The target is a PqqD family protein from Candidatus Gottesmanbacteria, possibly a single domain of it.

Target sequence: MGWAHHISRGKVMKKITVNKGFVSRKLGKKTMIFDGEKSLLITLNETASEIFKRLLKGEGKEEITLFLKSEYGLNNDTAKRDVDDFLKVLAKENIISIGNKADHG

Starting nanobody, numbered sequentially along the chain: QVQLVESGGGLVRTGGSLRLSCAASGSTLIRATMKWYRQAPGLQREWIATIDSDGSTSYASSVEGRFTGSRENEETVYLYLNNLEPEDTAVYYCEVSTPFIGGTYWGQGTQVTVSS

Predicted starting complex, target first:
């Protein structure tokens, strides 16, 4: 299911689009992501699952960073790094696309 | 799934050296921690080294000073085995984990045999 983007107030926002062609299932506190055509299977731990869930709802990096700080007591640099690094994983696996341009679909 | 392949094992004389490699594939690894274990026949698997995502290392007392771990990149680490002794004979295994991926992953192992 493709998501266009969420416009938040503030500075420049990157657009995060969730690509099509994979299936995800929540299993307890974890999430399984797979794409049978690419033989992709990833099991996300609890924290990554929460980030992923919020991405699917259209939350941006700033919103998710704030969530991690409040829910897990992380300092800002740690929370921001965790979000950025996880997005890199998802982008490299072609689960999301990150762009500086307007809507992808 | 993550797949791990250990390599570099073989037969070596006492006092010899080997370099083991562990290469991960199948999923993108960011901030991965790689650990080395070994299992001698009839014994339990023993942790011997950890190579953190920033390249920092720690070792079990049984190998400290003789074994050195290093990280080439996010998917590949090495373990340099120096001054090998017959007691180091074992199958050596690599394990990987990340802050995002649930579970841990192991390879098939690579055999190291140290002869007198």
């Amino acid at each position: 299911m493709g998501w266009a983007h969420h416009i938040s107030r503030g500075k420049v926002m990157k657009k995060i689009t969730v690509n099509k062609g994979f299936v995800s299932r929540k299993l307890g506190k974890k999430t399984m992501i797979f794409d049978g055509e690419k033989s992709l299977l990833i099991t996300l731990n609890e924290t990554a699952s929460e980030i992923f869930k919020r991405l699917l709802k259209g939350e941006g990096k700033e919103e998710i960073t704030l969530f991690l700080k409040s829910e897990y007591g992380l300092n800002n640099d740690t929370a921001k790094r965790d979000v950025d690094d996880f997005l890199k994983v998802l982008a490299k696996e072609n689960i999301i696309s990150i762009g500086n341009k307007a809507d992808h679909g | 799934q993550v797949q791990l392949v250990e390599s570099g094992g073989g037969l070596v004389r006492t006092g010899g050296s080997l370099r083991l490699s562990c290469a991960a594939s199948g999923s993108t690894l960011i901030r991965a921690t790689m650990k080395w274990y070994r299992q001698a026949p009839g014994l339990q698997r023993e942790w011997i080294a950890t190579i953190d995502s920033d390249g920092s290392t720690s070792y079990a007392s049984s190998v400290e000073g003789r074994f050195t771990g290093s990280r080439e990149n996010e998917e590949t680490v090495y373990l340099y085995l120096n001054n090998l002794e017959p007691e180091d004979t074992a199958v050596y295994y690599c394990e990987v984990s990340t802050p995002f991926i649930g579970g841990t992953y192991w390879g098939q192992g690579t055999q190291v045999t140290v002869s007198s």

Every structure and every effect on binding below comes from a computational prediction, and none is measured.

Trial 1 makes three edits to the starting nanobody, our template: serine 27 to methionine in CDR1, and proline 99 to arginine and phenylalanine 100 to tyrosine in CDR3. The predicted affinity they confer trails that of the template. In the template, Ser27 only grazes the target's Leu41, Ile42 and Glu93, while Pro99 and Phe100 make backbone hydrogen bonds to its Asn45. The Phe100 ring lies against target Ala48, Asp82, Asp85 and Phe86. The variant has no reliable pose, so we cannot read its contacts or blame any one edit.

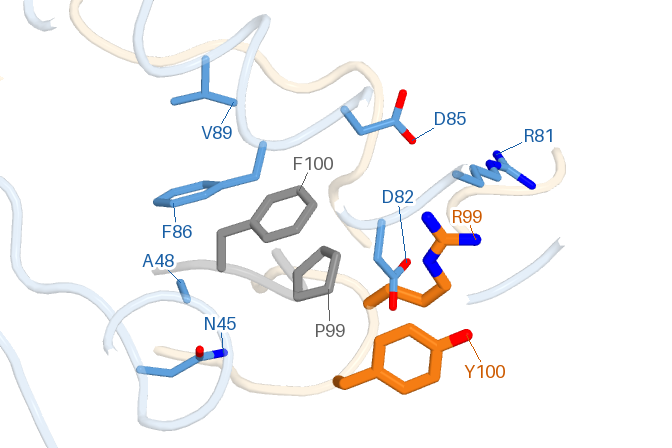
Phenylalanine 100 to tyrosine and proline 99 to arginine, laid onto the template's pose near target Asn45, Asp82 and Phe86, with old side chains gray, new ones orange and target residues blue. Throughout, dashed lines are the polar contacts of just the one model drawn; the text follows the consensus of the predictions, so the two can differ.

Trial 2 changes serine 27 to methionine, threonine 28 to isoleucine and proline 99 to arginine. Predicted binding strength seems lower than for the template. Thr28, in CDR1, rests against Val89, Lys92 and Glu93 of a target helix and hydrogen-bonds to Glu93 through both backbone and side chain. Isoleucine keeps the branched shape but lacks the hydroxyl. That loss may matter, though the edits come together and the complex is too uncertain to inspect.

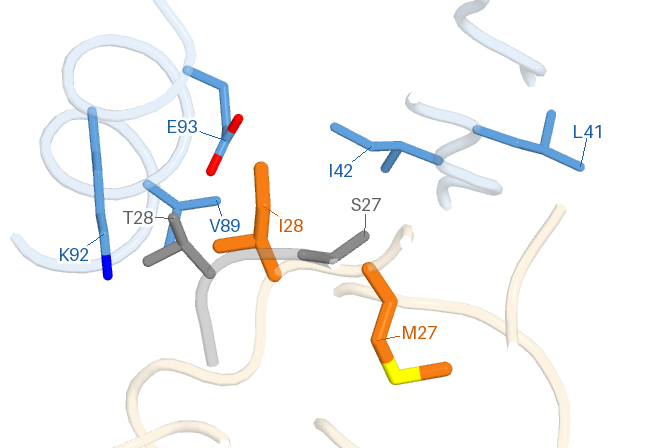
Threonine 28 to isoleucine and serine 27 to methionine, with target Leu41, Ile42, Val89, Lys92 and Glu93.

Trial 3 changes only threonine 28 to glutamate. Swapping it in is expected to leave the nanobody a weaker binder. No dependable pose emerges, but the old contacts suggest a reason: a hydroxyl that can donate a hydrogen bond to the target's Glu93 gives way to a carboxylate that would repel it.

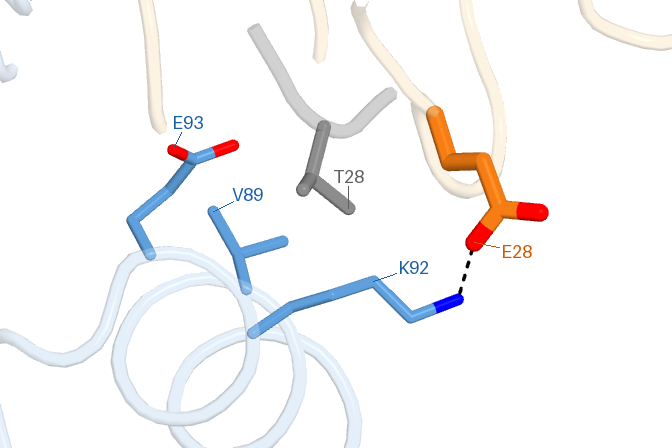
Threonine 28 to glutamate, beside target Val89, Lys92 and Glu93.

Trial 4 changes glycine 102 to proline in CDR3. Set against the template, the variant is predicted to be worse. Gly102 forms a backbone-to-backbone hydrogen bond with Thr43, in a target strand. Proline has no amide hydrogen and restricts the backbone, so it plausibly disturbs this pairing, although the variant's placement is unresolved.

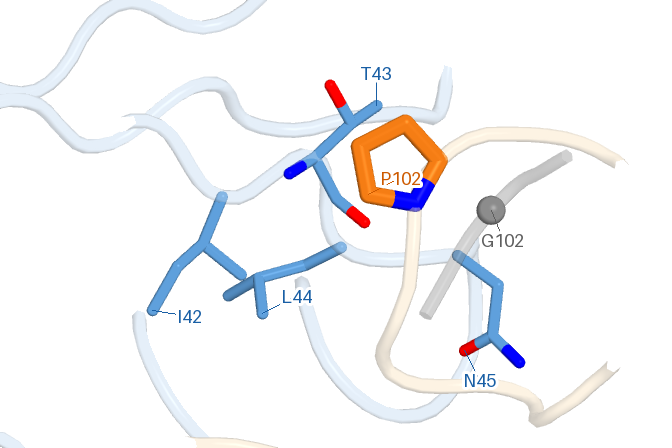
Glycine 102 to proline, laid onto the template's pose along target Ile42, Thr43, Leu44 and Asn45.

Trial 5 combines serine 27 to asparagine, threonine 28 to methionine and phenylalanine 100 to asparagine. The computed affinity falls short of the template's, and the nanobody finds no settled position. Ser27 has little contact to lose, but Met28 cannot supply the hydroxyl for target Glu93, and Asn100 puts a small polar group where a ring meets target Ala48 and Phe86. Any of the three could contribute.

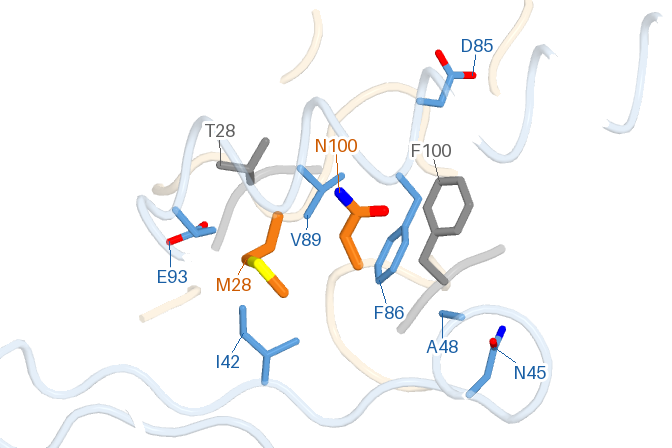
Phenylalanine 100 to asparagine and threonine 28 to methionine, laid onto the template's pose near target Ala48, Phe86, Val89 and Glu93.

Trial 6 changes phenylalanine 100 to tyrosine alone. Binding appears weaker than for the template in the prediction. Tyrosine adds just a hydroxyl to the ring that sits among the target's Ala48, Asp82, Asp85 and Phe86. Perhaps this template does not accommodate the extra group, but without a trustworthy pose the contacts cannot tell us.

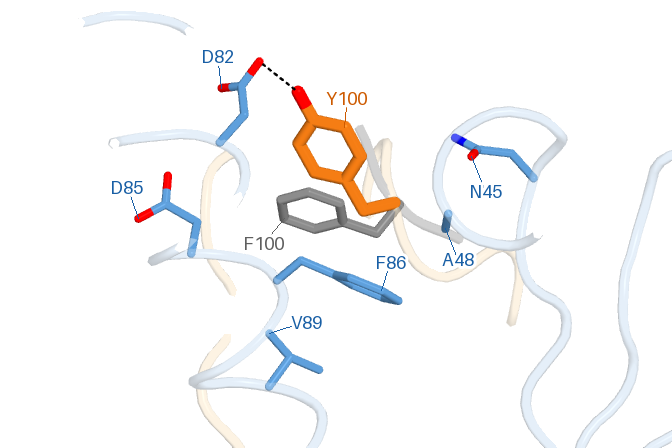
Phenylalanine 100 to tyrosine, with target Asn45, Ala48, Asp82, Asp85, Phe86 and Val89.

Trial 7 brings together threonine 28 to isoleucine, phenylalanine 100 to arginine and glycine 102 to arginine. These edits are expected to make a poorer binder than the template, and the binding mode becomes uncertain. The hydroxyl that bonds to target Glu93 disappears, as does the ring against target Phe86. Arg102 may also bring its positive charge near the target's Lys30. We cannot separate these effects.

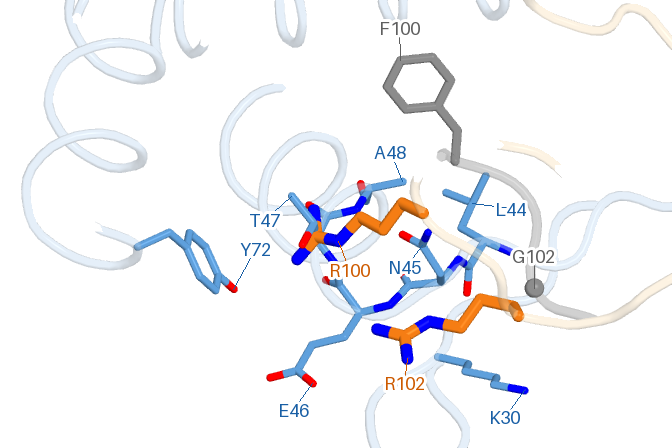
Phenylalanine 100 to arginine and glycine 102 to arginine, laid onto the template's pose near target Lys30, Asn45, Glu46 and Ala48.

Trial 8 changes threonine 28 to phenylalanine, arginine 31 to glutamine and isoleucine 101 to threonine. The prediction places this variant below the template, with no well-defined complex. Arg31, in CDR1, forms salt bridges with the target's Asp82 and Asp85, despite lying close to the like charge of its Arg81. Neutral glutamine cannot make those bridges. Phe28 is bulky and has no hydroxyl, while Ile101, in CDR3, only brushes the target from Ile42 to Asn45. The CDR1 edits put more at risk, though neither is isolated.

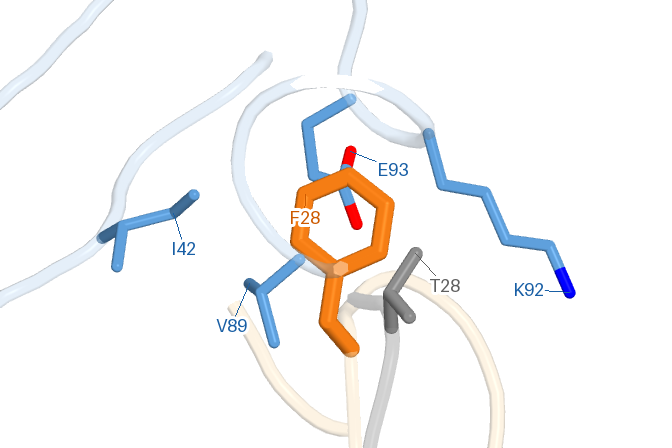
Threonine 28 to phenylalanine, laid onto the template's pose beside target Ile42, Val89, Lys92 and Glu93.

Trial 9 changes serine 27 to methionine, proline 99 to arginine and glycine 102 to glutamate. The predicted affinity they confer exceeds that of the template. Met27 reaches the target's Ile42, a nonpolar partner that serine hardly meets. Arg99 keeps the backbone hydrogen bond to target Asn45 and adds a salt bridge with Asp82. Glu102 keeps the backbone pairing with target Thr43, lies along Thr43 and Asn45, and forms a salt bridge with Lys30. The nanobody's unchanged Ile101 also settles against Ile42.

The likely lesson is to add complementary side chains while preserving backbone hydrogen bonds. Met27 and Arg99 also appear in trials 1 and 2, so their company matters, but no single edit can take the credit. All three carry forward into the new template.

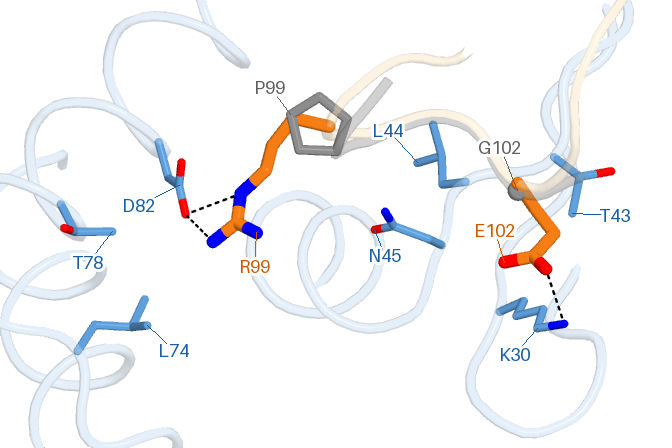
Glycine 102 to glutamate and proline 99 to arginine, with target Lys30, Thr43, Asn45 and Asp82.

Trial 10 changes phenylalanine 100 to asparagine. Modelled binding strength seems far lower than for the template, and no clear pose remains. Asparagine could still offer its backbone to the target's Asn45, but it cannot cover Ala48 and Phe86 as the ring does. We infer that this site needs a large, mostly nonpolar side chain.

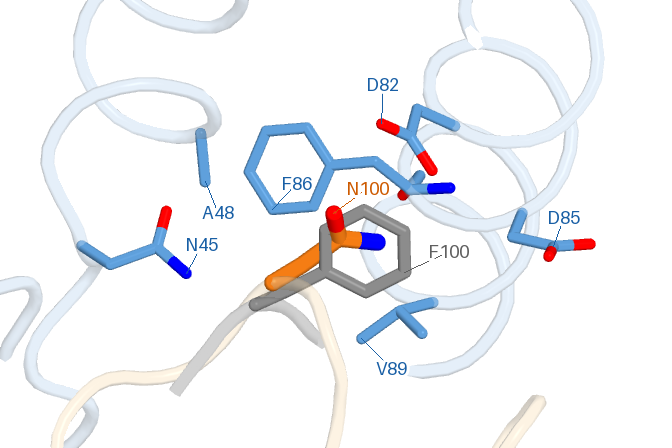
Phenylalanine 100 to asparagine, with target Asn45, Ala48, Asp82, Asp85, Phe86 and Val89.

Trial 11 changes phenylalanine 100 to tyrosine. Swapping it in is expected to leave the nanobody a far stronger binder. The backbone bond to target Asn45 holds and the ring still meets Phe86, but it trades Ala48, Asp82 and Asp85 for Ile42 and Val89. In CDR1, Met27 now touches target Leu41, and Thr28 regains contact with Val89.

The ring's more hydrophobic surroundings may explain the gain, since the hydroxyl shows no hydrogen bond of its own. Notice that the same edit is unfavorable in trial 6, and in trial 1, whose variant differs from this one only in having glycine at 102. The benefit of Tyr100 therefore appears to depend on Glu102. Tyr100 joins the template.

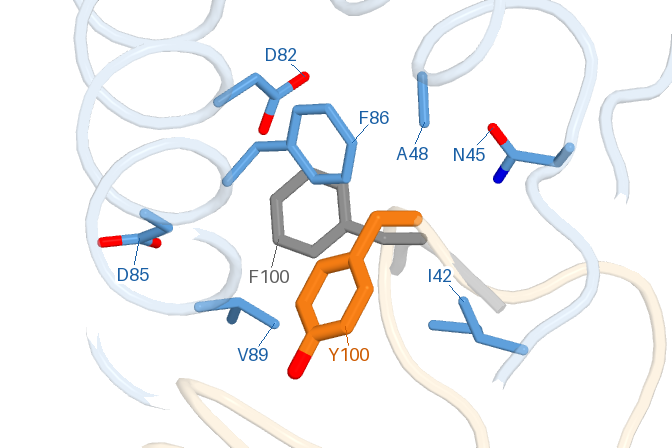
Phenylalanine 100 to tyrosine, with target Ile42, Asn45, Asp82, Phe86 and Val89.

Trial 12 changes arginine 31 to leucine, isoleucine 101 to leucine and glutamate 102 to tyrosine. Compared with the template, the variant is predicted to be far worse, and it cannot be placed with confidence. Leu31 has no charge to pair with target Asp85, and Tyr102 has none for Lys30. Leu101 reshapes the side chain that meets target Ile42. The lost charges are a plausible cause, but the trial does not apportion the effect.

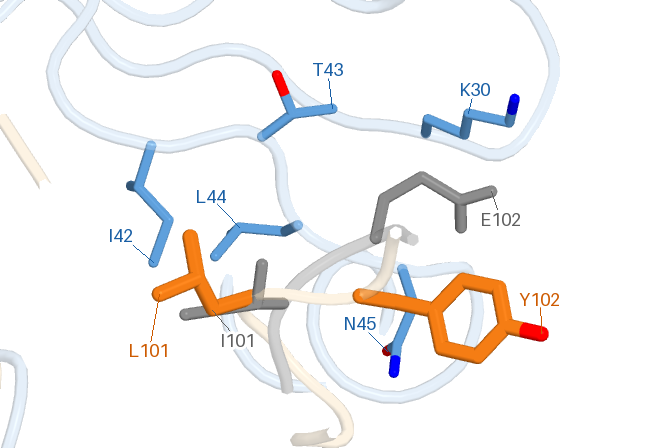
Glutamate 102 to tyrosine and isoleucine 101 to leucine, laid onto the template's pose near target Lys30, Ile42, Thr43 and Asn45.

Trial 13 changes isoleucine 101 to aspartate. The affinity computed for this edit lags far behind the template's. Ile101 makes a hydrophobic contact with the target's Ile42, between two nanobody residues that bond to the target's backbone. A carboxylate here would probably shed water without finding a partner, though the predicted complex is too unsure to show it.

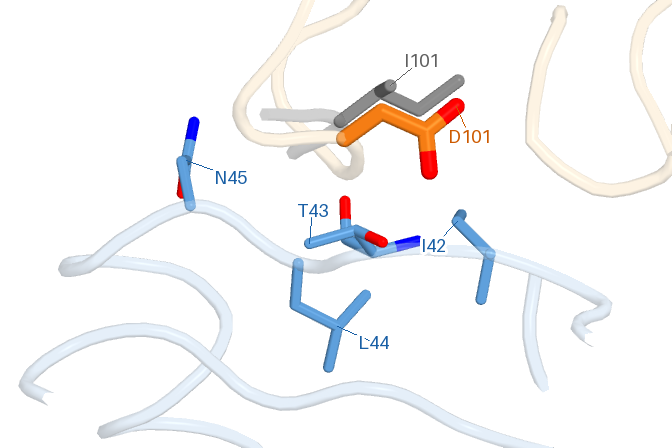
Isoleucine 101 to aspartate, laid onto the template's pose along target Ile42, Thr43, Leu44 and Asn45.

Trial 14 changes isoleucine 30 to alanine in CDR1. Predicted binding looks much weaker than for the template, with no convincing pose. Ile30 lies across Asp85, Lys88 and Val89 on the target helix. Alanine's methyl group is probably too short to cover that surface, which suggests that nonpolar bulk matters here even beside charged residues.

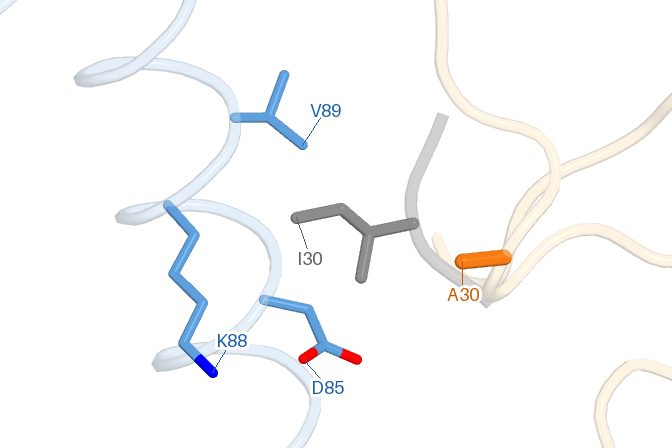
Isoleucine 30 to alanine, laid onto the template's pose beside target Asp85, Lys88 and Val89.

Trial 15 changes threonine 28 to alanine, arginine 31 to proline and glutamate 102 to asparagine. Together they are expected to make a far poorer binder, and its orientation is left in doubt. Each removes a side-chain partner for a charged target residue: Glu93, Asp85 and Lys30, respectively. Proline may also distort CDR1. Their separate costs are unknown.

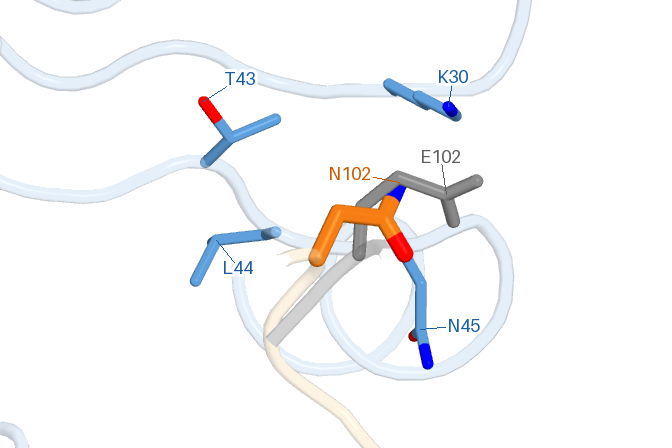
Glutamate 102 to asparagine, with target Lys30, Thr43, Leu44 and Asn45.

Trial 16 changes methionine 27 to serine, tyrosine 100 to phenylalanine and glutamate 102 to proline. This variant comes out far below the template in the prediction, without a credible pose. Serine gives up methionine's reach toward target Leu41, Ile42 and Glu93, and Phe100 reverses the edit of trial 11. Pro102 removes the charge facing target Lys30 and, as in trial 4, may upset the pairing with Thr43. All three could share in the loss.

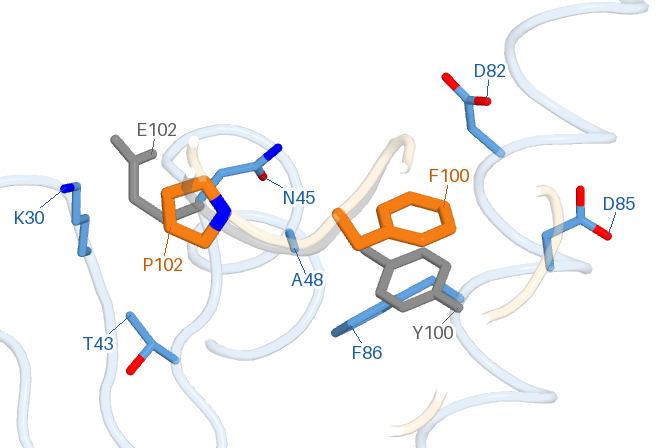
Tyrosine 100 to phenylalanine and glutamate 102 to proline, with target Lys30, Thr43, Asn45, Asp82 and Phe86.

Trial 17 changes methionine 34 to arginine in CDR1. The predicted affinity it confers surpasses that of the template. Neither the old nor the new residue makes a lasting contact with the target, so the contacts do not explain the gain. Arg34 is kept.

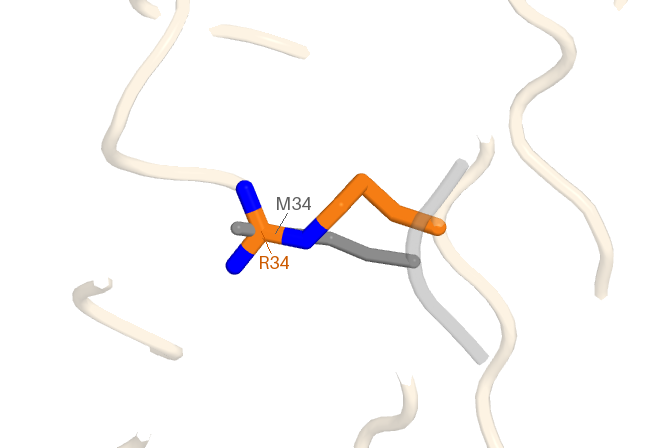
Methionine 34 to arginine, with no target residue close enough to be drawn.

The trial 17 variant is the best design overall, carrying Met27, Arg34, Arg99, Tyr100 and Glu102. It is predicted to bind far better than the starting nanobody, with a confidently modelled interface.

Final nanobody: QVQLVESGGGLVRTGGSLRLSCAASGMTLIRATRKWYRQAPGLQREWIATIDSDGSTSYASSVEGRFTGSRENEETVYLYLNNLEPEDTAVYYCEVSTRYIEGTYWGQGTQVTVSS

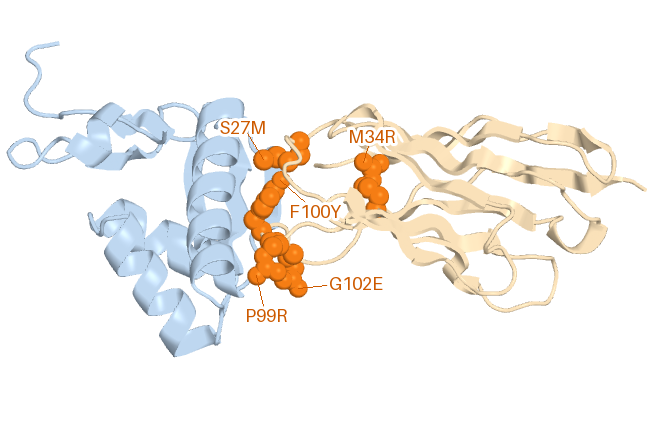
The whole final complex, with the target pale blue, the nanobody pale orange and the side chains that differ from the start as orange spheres.

What does this target want from a binder? Along its stretch from Leu41 to Asn45, the predictions favor backbone hydrogen bonds: the nanobody's Gln1 to Leu41, Glu102 to Thr43, and Arg99 and Tyr100 to Asn45. They favor nonpolar side chains, Met27 and Ile101, against target Ile42, and an aromatic ring at nanobody position 100 against target Phe86 and Val89. Tyrosine is the preferred ring only when Glu102 is present. Glu102 still touches the target's Lys30 in the final model, although their salt bridge is no longer seen.

On the target helix, the predictions favor the nanobody's Thr28 as a small hydrogen-bond donor to Glu93, and its Ile30 as nonpolar cover for Val89 and its neighbors. The nanobody's Arg31 and Arg99 pair with target Asp85 and Asp82, though neither arginine is tested alone. The predictions argue against acidic residues at nanobody positions 28 and 101, a shortened side chain at 30, a small polar one at 100 and proline at 102. They also favor judging each edit in its context, since one substitution can hurt one template and help another.